Interviewer: An arginine on a loop of the target, the mRNA interferase RelE from Acetobacter, meets two glutamates of this antibody Fv.

The target is: MTSKNEYGIEFSVSAKKEWDKLSGDIKKQFKKKLEKLRFDPYAAPRLRGDLHGLFKVKLRSSGFRMIYQVIDDEIVILILGVGKRNNDDIYTSMKTRI

The starting design is: VH: EVQLQESGAELMKPGASVKISCKATGYTFDYQILEWIKQRPGHSLEWIGEIILSDGKAYYNEKVKGKVTFTADASSNTAYMQLSSLTSEDSAVYYCARYLDDDSYWGQGTTLTVSS VL: DIELTQSPATLSVTPGDSVSLSCRASQSVHRDLHWYQQKSHESPRLLIKYATESSSGIPSRFSGSGSGTDFTLSINSVETEDFGVYFCQQIGSLPATFGGGTKLDIK

In silico complex, binder last:
């Protein structure tokens, strides 16, 4: 039996500030998705183009998105940003954080 | 609703060049990736490359190096693919496809025929 | 380049049959794999995204499974409108290659 790595969750400085502003309900929904992704971080949709290598978690009912990078050498999911999708504001900001 | 409209069918002679357009409508320009795909009769889909519409950054399949050039006009939401030095092997249907928030939308296809 | 091998090349079935179409990648693409349907004289249509997620408006009889290198598109109780060619595409790395296709024919 081969055990899977459980990835750690880390936040960038910018992402942590955004996370701390979220409601408890939104945080709970993201935490639930992250618990599954810690064992399979490549299971989320991959971004394309110059954001290739980043992944997206979305909360369909609320419109919130979380963008992360997988750092396999450190066995870490690095959260780069969290925000509500509104005319691609979160994706545009990711270009400056990578 | 997102729609992609490609330019009309082309009949070209060997050695010529052609420029195919793909106009996106029904959504404002944003971070969009537009792909070009070739399909010869009786063959599978071939990924030619992609372009980011907002800044014109393009990525090509190495197999088409020197054959195709992508450009974009962000103000008109239109992407272009130019094929040069046409041969009969360039005869195909050319699709543009757009990825937006995990969904894929396809143009109607542009039929290119290279012969005399 | 990541090569996608689809099998079988052609599958002949009677409406009402259930079928499974295979797509195998030459190296792991994780879940970065899409399935398309192309009917005669039409543009491809996205059926399944990221290996398992149905695209908007796709009938529930279509489902996808797999990850890594082995992927399956399942059609439960084939209908006459389902005949056509099915392609897989990987988007995990460039070039974003397609498989060779599986033709679904009426028996």
């Amino acid at each position: 039996m081969t055990s899977k790595n459980e990835y750690g969750i880390e936040f960038s400085v910018s992402a942590k500030k955004e996370w701390d502003k979220l409601s408890g309900d939104i945080k709970k929904q993201f935490k639930k998705k992250l618990e599954k992704l810690r064992f399979d971080p490549y299971a989320a949709p991959r971004l394309r183009g110059d954001l290739h290598g980043l992944f997206k978690v979305k909360l369909r009912s609320s419109g919130f998105r979380m963008i992360y990078q997988v750092i396999d050498d450190e066995i870490v999911i690095l959260i780069l940003g969290v925000g509500k999708r509104n005319n691609d504001d979160i994706y545009t900001s990711m270009k400056t954080r990578i | 609703e997102v729609q992609l409209q490609e330019s009309g069918a082309e009949l070209m002679k060997p050695g010529a060049s052609v420029k195919i357009s793909c106009k996106a409508t029904g959504y404002t320009f944003d971070y969009q990736i537009l792909e070009w795909i070739k399909q010869r009769p009786g063959h599978s889909l071939e990924w030619i490359g992609e372009i980011i519409l907002s800044d014109g950054k393009a990525y090509y399949n190495e197999k088409v190096k020197g054959k195709v050039t992508f450009t974009a006009d962000a103000s008109s939401n239109t992407a272009y693919m130019q094929l040069s030095s046409l041969t009969s092997e360039d005869s195909a249907v050319y699709y543009c496809a757009r990825y937006l928030d995990d969904d894929s939308y396809w143009g109607q296809g542009t039929t290119l025929t290279v012969s005399s | 380049d990541i090569e996608l091998t689809q099998s079988p090349a052609t599958l002949s079935v009677t409406p009402g049959d259930s079928v499974s179409l295979s797509c195998r990648a030459s190296q792991s693409v994780h879940r970065d794999l899409h399935w398309y349907q192309q009917k005669s004289h039409e543009s491809p249509r996205l059926l399944i995204k990221y290996a398992t997620e149905s695209s908007s408006g796709i009938p529930s009889r279509f489902s996808g499974s797999g990850s890594g290198t082995d992927f399956t598109l399942s059609i439960n109780s084939v209908e006459t409108e389902d005949f056509g060619v099915y392609f897989c595409q990987q988007i995990g790395s460039l070039p974003a290659t397609f498989g060779g296709g599986t033709k679904l024919d009426i028996k």

What surrounds that arginine?

Designer: Target R48 forms salt bridges with HC E35 and E50 and rests against HC I33, HC Y99 and LC I91. HC and LC are the binder's heavy and light chains, each numbered sequentially. Every structure and change in binding here is predicted, not measured.

Interviewer: Say whether I to L at LC position 91, the CDR-L3 contact with target R48, hurts or helps binding.

Designer: It's predicted to hurt, so the starting design remains the baseline, our best so far. No reliable pose emerges, but leucine's different branching may fit poorly.

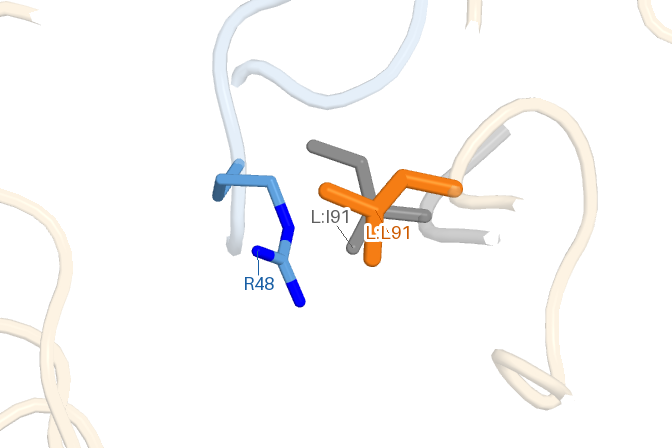
I to L at LC position 91 beside target R48, with the old side chain gray, the new orange and target residues blue. Each close-up shows one of several predicted models, with close polar atoms joined by dashes; the description keeps to bonds found in a majority of the models.

Interviewer: HC Y59 in CDR-H2 only grazes target G49 and D50. Would Y to A at position 59 be considered affinity-maturing?

Designer: Yes, it matures predicted affinity and becomes the baseline. Alanine makes no lasting contact, while HC F29 now meets target D88. Removing a bulky ring may let the binder settle better.

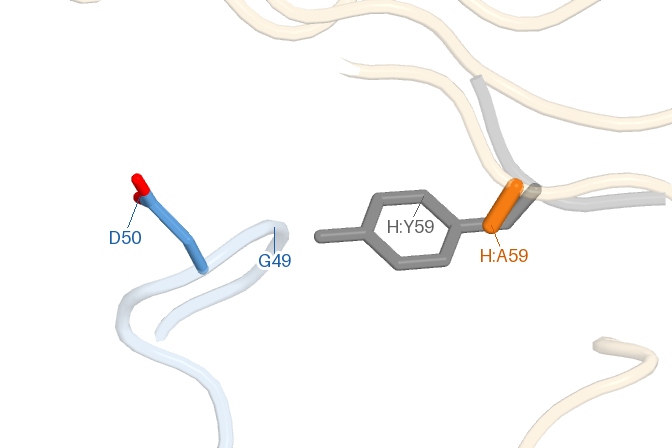
Y to A at HC position 59, with target G49 and D50.

Interviewer: With HC F29 in CDR-H1 against target D88, does F to Y at position 29 give tighter binding than the baseline?

Designer: No, modelled binding is about as tight, and the edit isn't kept. Tyrosine makes the same contact, its hydroxyl apparently adding nothing.

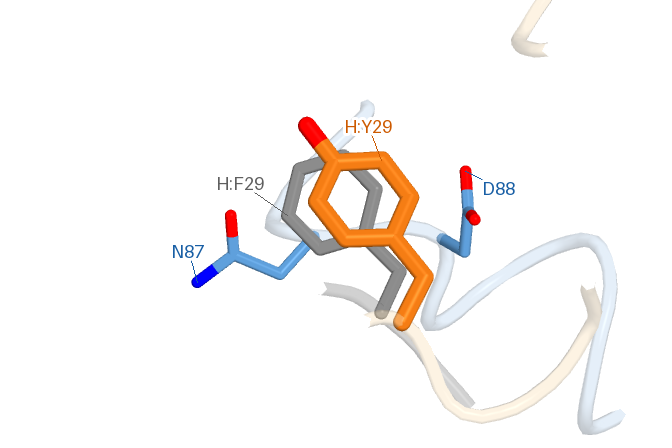
F to Y at HC position 29, with target N87 and D88.

Interviewer: LC D32 in CDR-L1 lies against target R46 in a salt bridge. How's binding affected by D to W at position 32?

Designer: Very negatively, in the prediction, with no trustworthy pose. Tryptophan removes the charge and may also crowd the site.

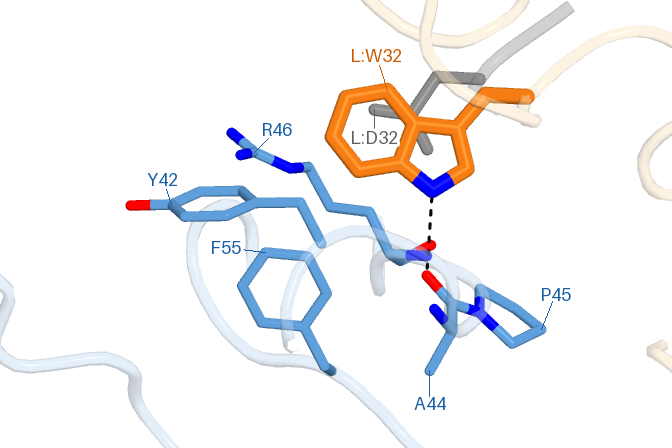
D to W at LC position 32, with target Y42, P45 and R46.

Interviewer: HC I52 in CDR-H2 leans on target D50. Does I to L at position 52 render the binder less effective?

Designer: Yes, it's predicted to bind far less effectively. Without a dependable pose, contacts can't explain why, though isoleucine's exact shape may matter.

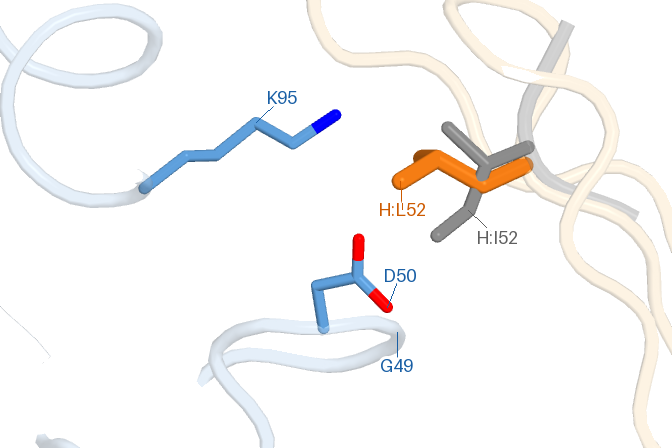
I to L at HC position 52, with target G49, D50 and K95.

Interviewer: HC D55 in CDR-H2 pairs with target K95 but sits near the like-charged target D50. Say whether D to N at position 55 hurts or helps.

Designer: It hurts computed binding. Asparagine hydrogen-bonds to target D50, but the K95 bridge goes, as does one between HC K57 and target D50. Those pairs probably outweigh the repulsion.

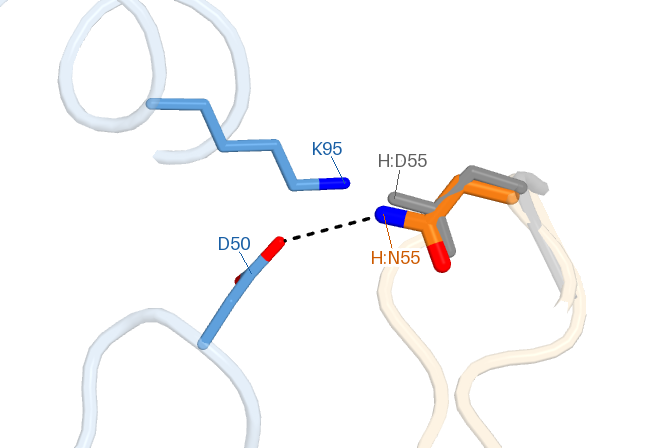
D to N at HC position 55, with target D50 and K95.

Interviewer: Would I to T at LC position 91, against target R48, mature affinity?

Designer: No, predicted affinity stays flat, so isoleucine stays. Threonine still touches R48 and its backbone hydrogen-bonds to target H52, but HC E50 loses its R48 bridge, perhaps an even trade.

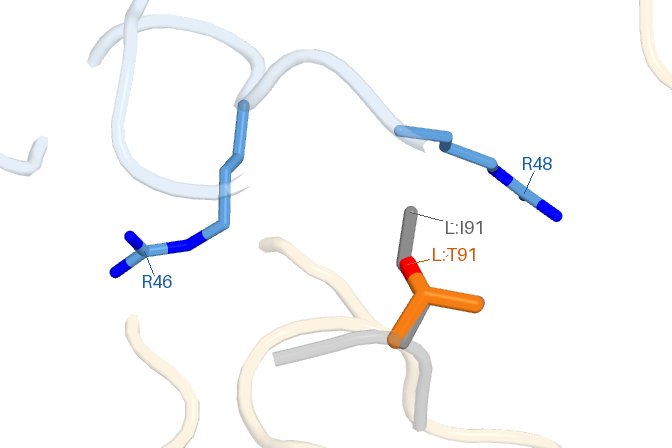
I to T at LC position 91, with target R46 and R48.

Interviewer: HC Y31 in CDR-H1 hydrogen-bonds to target D50 and the backbone of R48, D50 and L51, and nestles against L51 and K95. Does the candidate with Y to V at position 31 bind more tightly?

Designer: No, far less tightly by prediction, and its placement is uncertain. Valine lacks both the reach and the hydroxyl that this network probably requires.

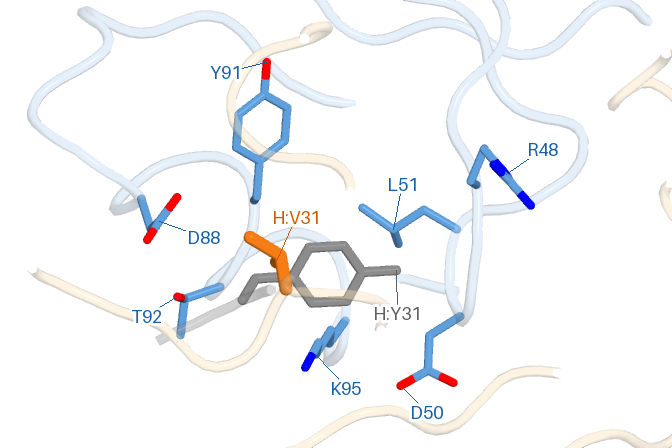
Y to V at HC position 31, with target R48, D50, L51 and K95.

Interviewer: LC A96 in CDR-L3 scarcely reaches target R48. How's binding affected by A to F at position 96?

Designer: Positively, as modelled, making this the baseline. The ring contacts target R48 and H52, probably filling spare room. LC I91 trades R48 packing for a backbone hydrogen bond to H52, and LC R31 trades a hydrogen bond to target A43 for a salt bridge with target D40.

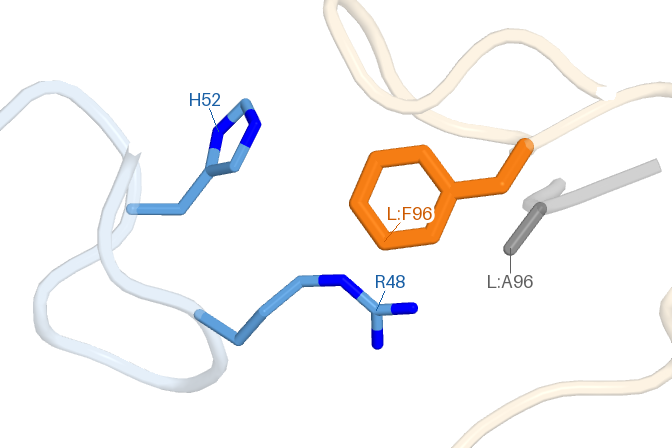
A to F at LC position 96, with target R48 and H52.

Interviewer: HC L100 in CDR-H3 just brushes target R85. Does L to Y at position 100 make the binder less effective?

Designer: No, it's predicted to bind more effectively, and the edit joins the baseline. Tyrosine hydrogen-bonds to target D89 and the R85 backbone and lies against D89 and Y91. HC D101 also gains target Y91, though HC F29 and I33 lose contacts. A longer, polar-tipped side chain seems to suit this patch.

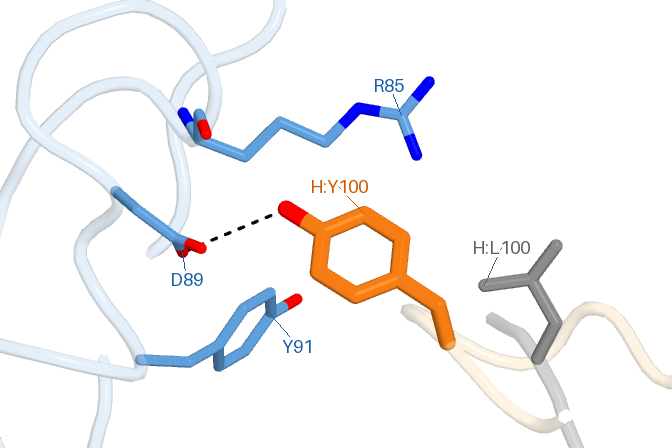
L to Y at HC position 100, with target R85, D89 and Y91.

Interviewer: Say whether D to N at LC position 32, the salt-bridge partner of target R46, hurts or helps.

Designer: It hurts predicted binding. Asparagine hydrogen-bonds to the R46 backbone instead, and among other shifts HC Y100 loses its bond to target D89. Since size hardly changes, the missing charge is the likely cause.

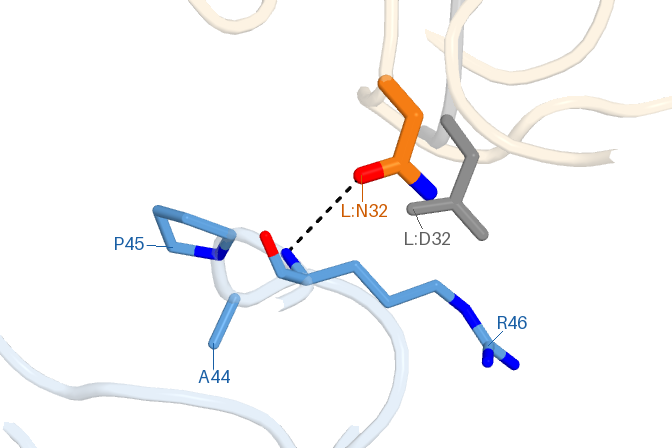
D to N at LC position 32, with target A44, P45 and R46.

Interviewer: LC Y50 in CDR-L2 covers target P45 and hydrogen-bonds to the R46 backbone. Would Y to S at position 50 count as affinity-maturing?

Designer: No, computed affinity stays flat, and the baseline stands. Serine only skims P45, so the tyrosine's contacts appear dispensable.

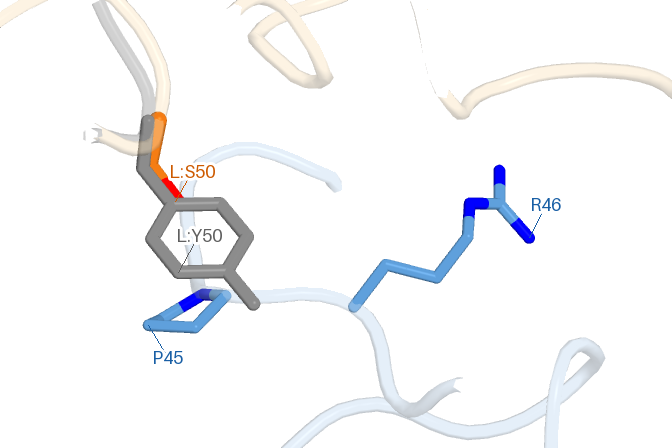
Y to S at LC position 50, with target P45 and R46.

Interviewer: In the current baseline, LC I91 touches target R48 again, and its backbone bonds to target H52. Does I to S at position 91 tighten binding?

Designer: No, it's expected to bind about as tightly, and isn't kept. The H52 bond survives, while the R48 packing and HC E50's bridge go. HC Y31 and Y100 gain hydrogen bonds to the target backbone, which may compensate.

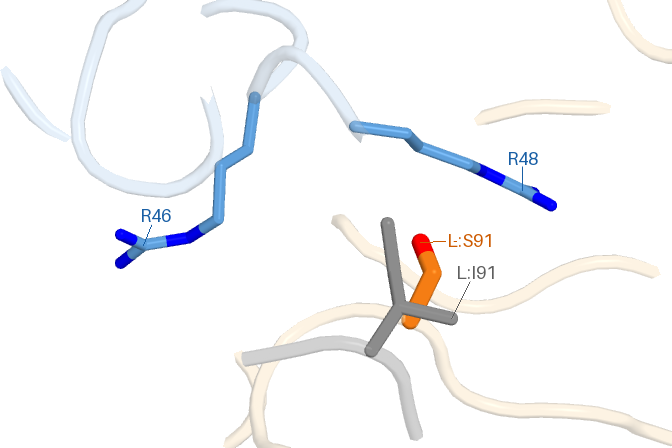
I to S at LC position 91, with target R46 and R48.

Interviewer: LC R31 in CDR-L1 rests on target A43. How's binding affected by R to S at position 31?

Designer: Negatively, the prediction says. Serine hardly reaches A43, suggesting that arginine's length is useful here.

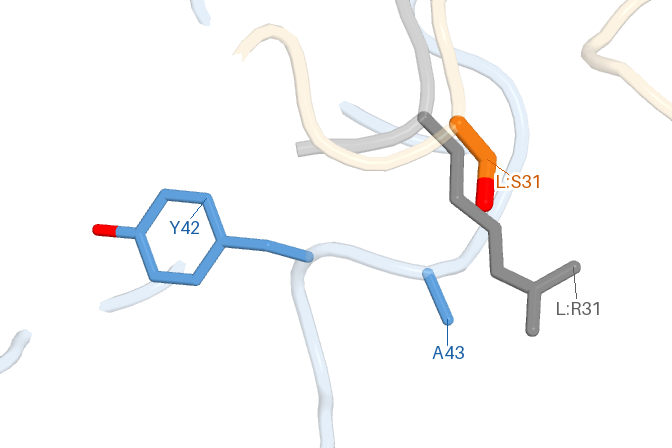
R to S at LC position 31, with target Y42 and A43.

Interviewer: HC F29 now only grazes target D89. On this baseline, does F to Y at position 29 render the binder less effective?

Designer: No, modelled binding is about equal, and phenylalanine stays. Tyrosine merely brushes target R85, so the position looks peripheral.

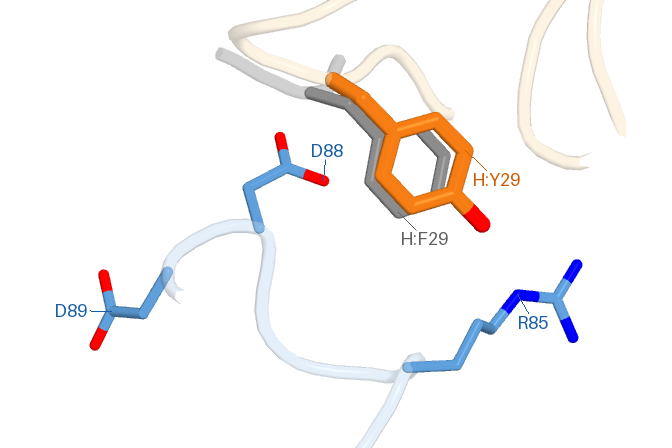
F to Y at HC position 29, with target R85, D88 and D89.

Interviewer: HC D102 in CDR-H3 forms salt bridges with target K56 and K58. Say whether D to Y at position 102 hurts or helps.

Designer: It's predicted to hurt. Tyrosine lies against target P45 and K56, but both bridges vanish, along with HC D101's bridge to target R85. Packing apparently can't replace charge beside these lysines.

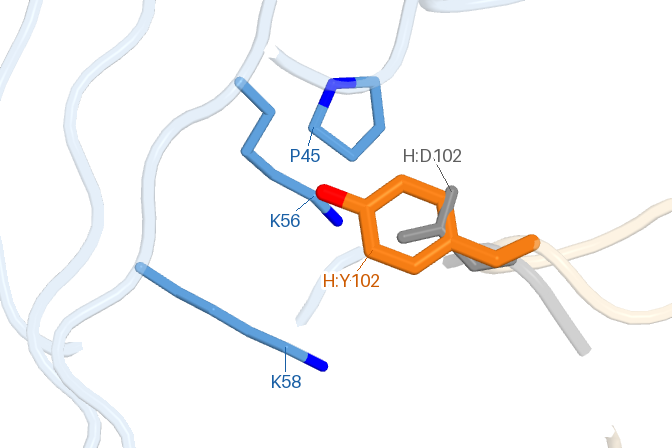
D to Y at HC position 102, with target P45, K56 and K58.

Interviewer: LC H30 in CDR-L1 sits against target Y42. Would H to V at position 30 mature affinity?

Designer: No, it erodes predicted affinity. Valine still touches Y42, but LC D32 loses its packing against target R46. Histidine's flat ring may seat this loop better.

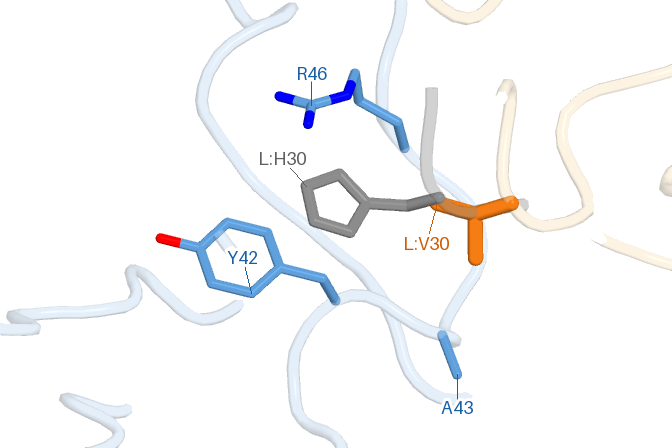
H to V at LC position 30, with target Y42, A43 and R46.

Interviewer: LC Y50 still meets target P45 and the R46 backbone. Does the candidate with Y to W at position 50 bind more tightly?

Designer: No, about as tightly in the prediction, so tyrosine stays. Tryptophan covers P45 and R46 without the hydrogen bond. As with serine, this suggests a tolerant position.

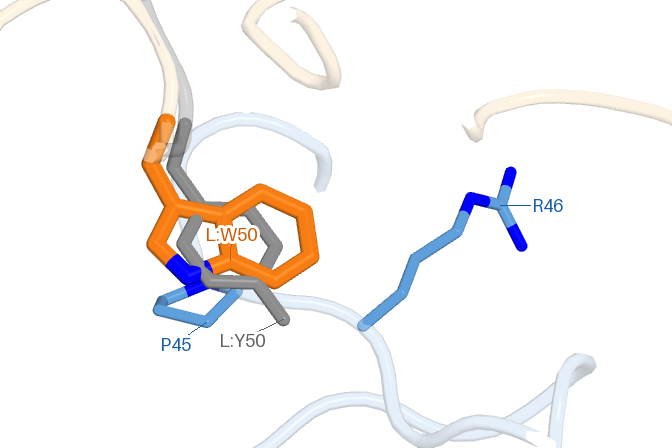
Y to W at LC position 50, with target P45 and R46.

Interviewer: Which candidate is best overall?

Designer: The one combining Y to A at HC position 59, A to F at LC position 96 and L to Y at HC position 100. Its predicted binding is far better than the starting design's, with moderate confidence in the interface.

Its sequence is: VH: EVQLQESGAELMKPGASVKISCKATGYTFDYQILEWIKQRPGHSLEWIGEIILSDGKAAYNEKVKGKVTFTADASSNTAYMQLSSLTSEDSAVYYCARYYDDDSYWGQGTTLTVSS VL: DIELTQSPATLSVTPGDSVSLSCRASQSVHRDLHWYQQKSHESPRLLIKYATESSSGIPSRFSGSGSGTDFTLSINSVETEDFGVYFCQQIGSLPFTFGGGTKLDIK

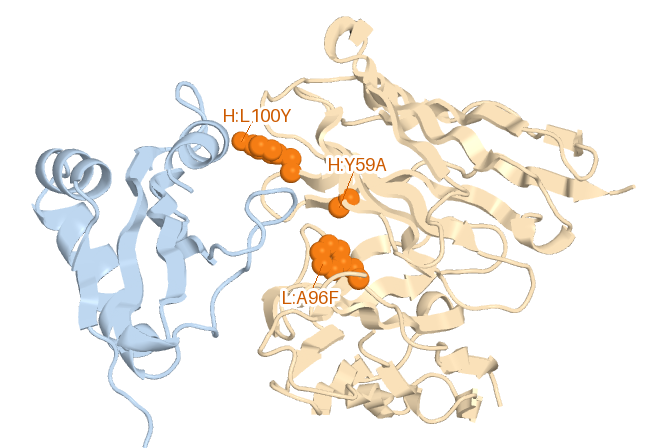
The whole final complex, with the target pale blue, the binder pale orange and the edited side chains as orange spheres.

Interviewer: What does this target want from a binder?

Designer: The predictions favor acids facing its basic residues: LC D32 at target R46, HC D102 at target K56 and K58, and HC D55 at target K95. HC E35, E50 and D101 fit that pattern, though no edit tests them.

They also favor well-placed rings: HC Y31 along the target's R48 loop, LC F96 against target R48 and H52, HC Y100 at target D89 and Y91, and LC H30 at target Y42. HC position 59 fares better with small alanine, and LC position 31 with long arginine.

LC position 50 tolerates serine or tryptophan, HC position 29 tyrosine, and LC position 91 serine or threonine. The predictions argue against neutralizing the paired acids, shrinking HC Y31, or treating leucine as interchangeable with isoleucine at HC position 52 or LC position 91.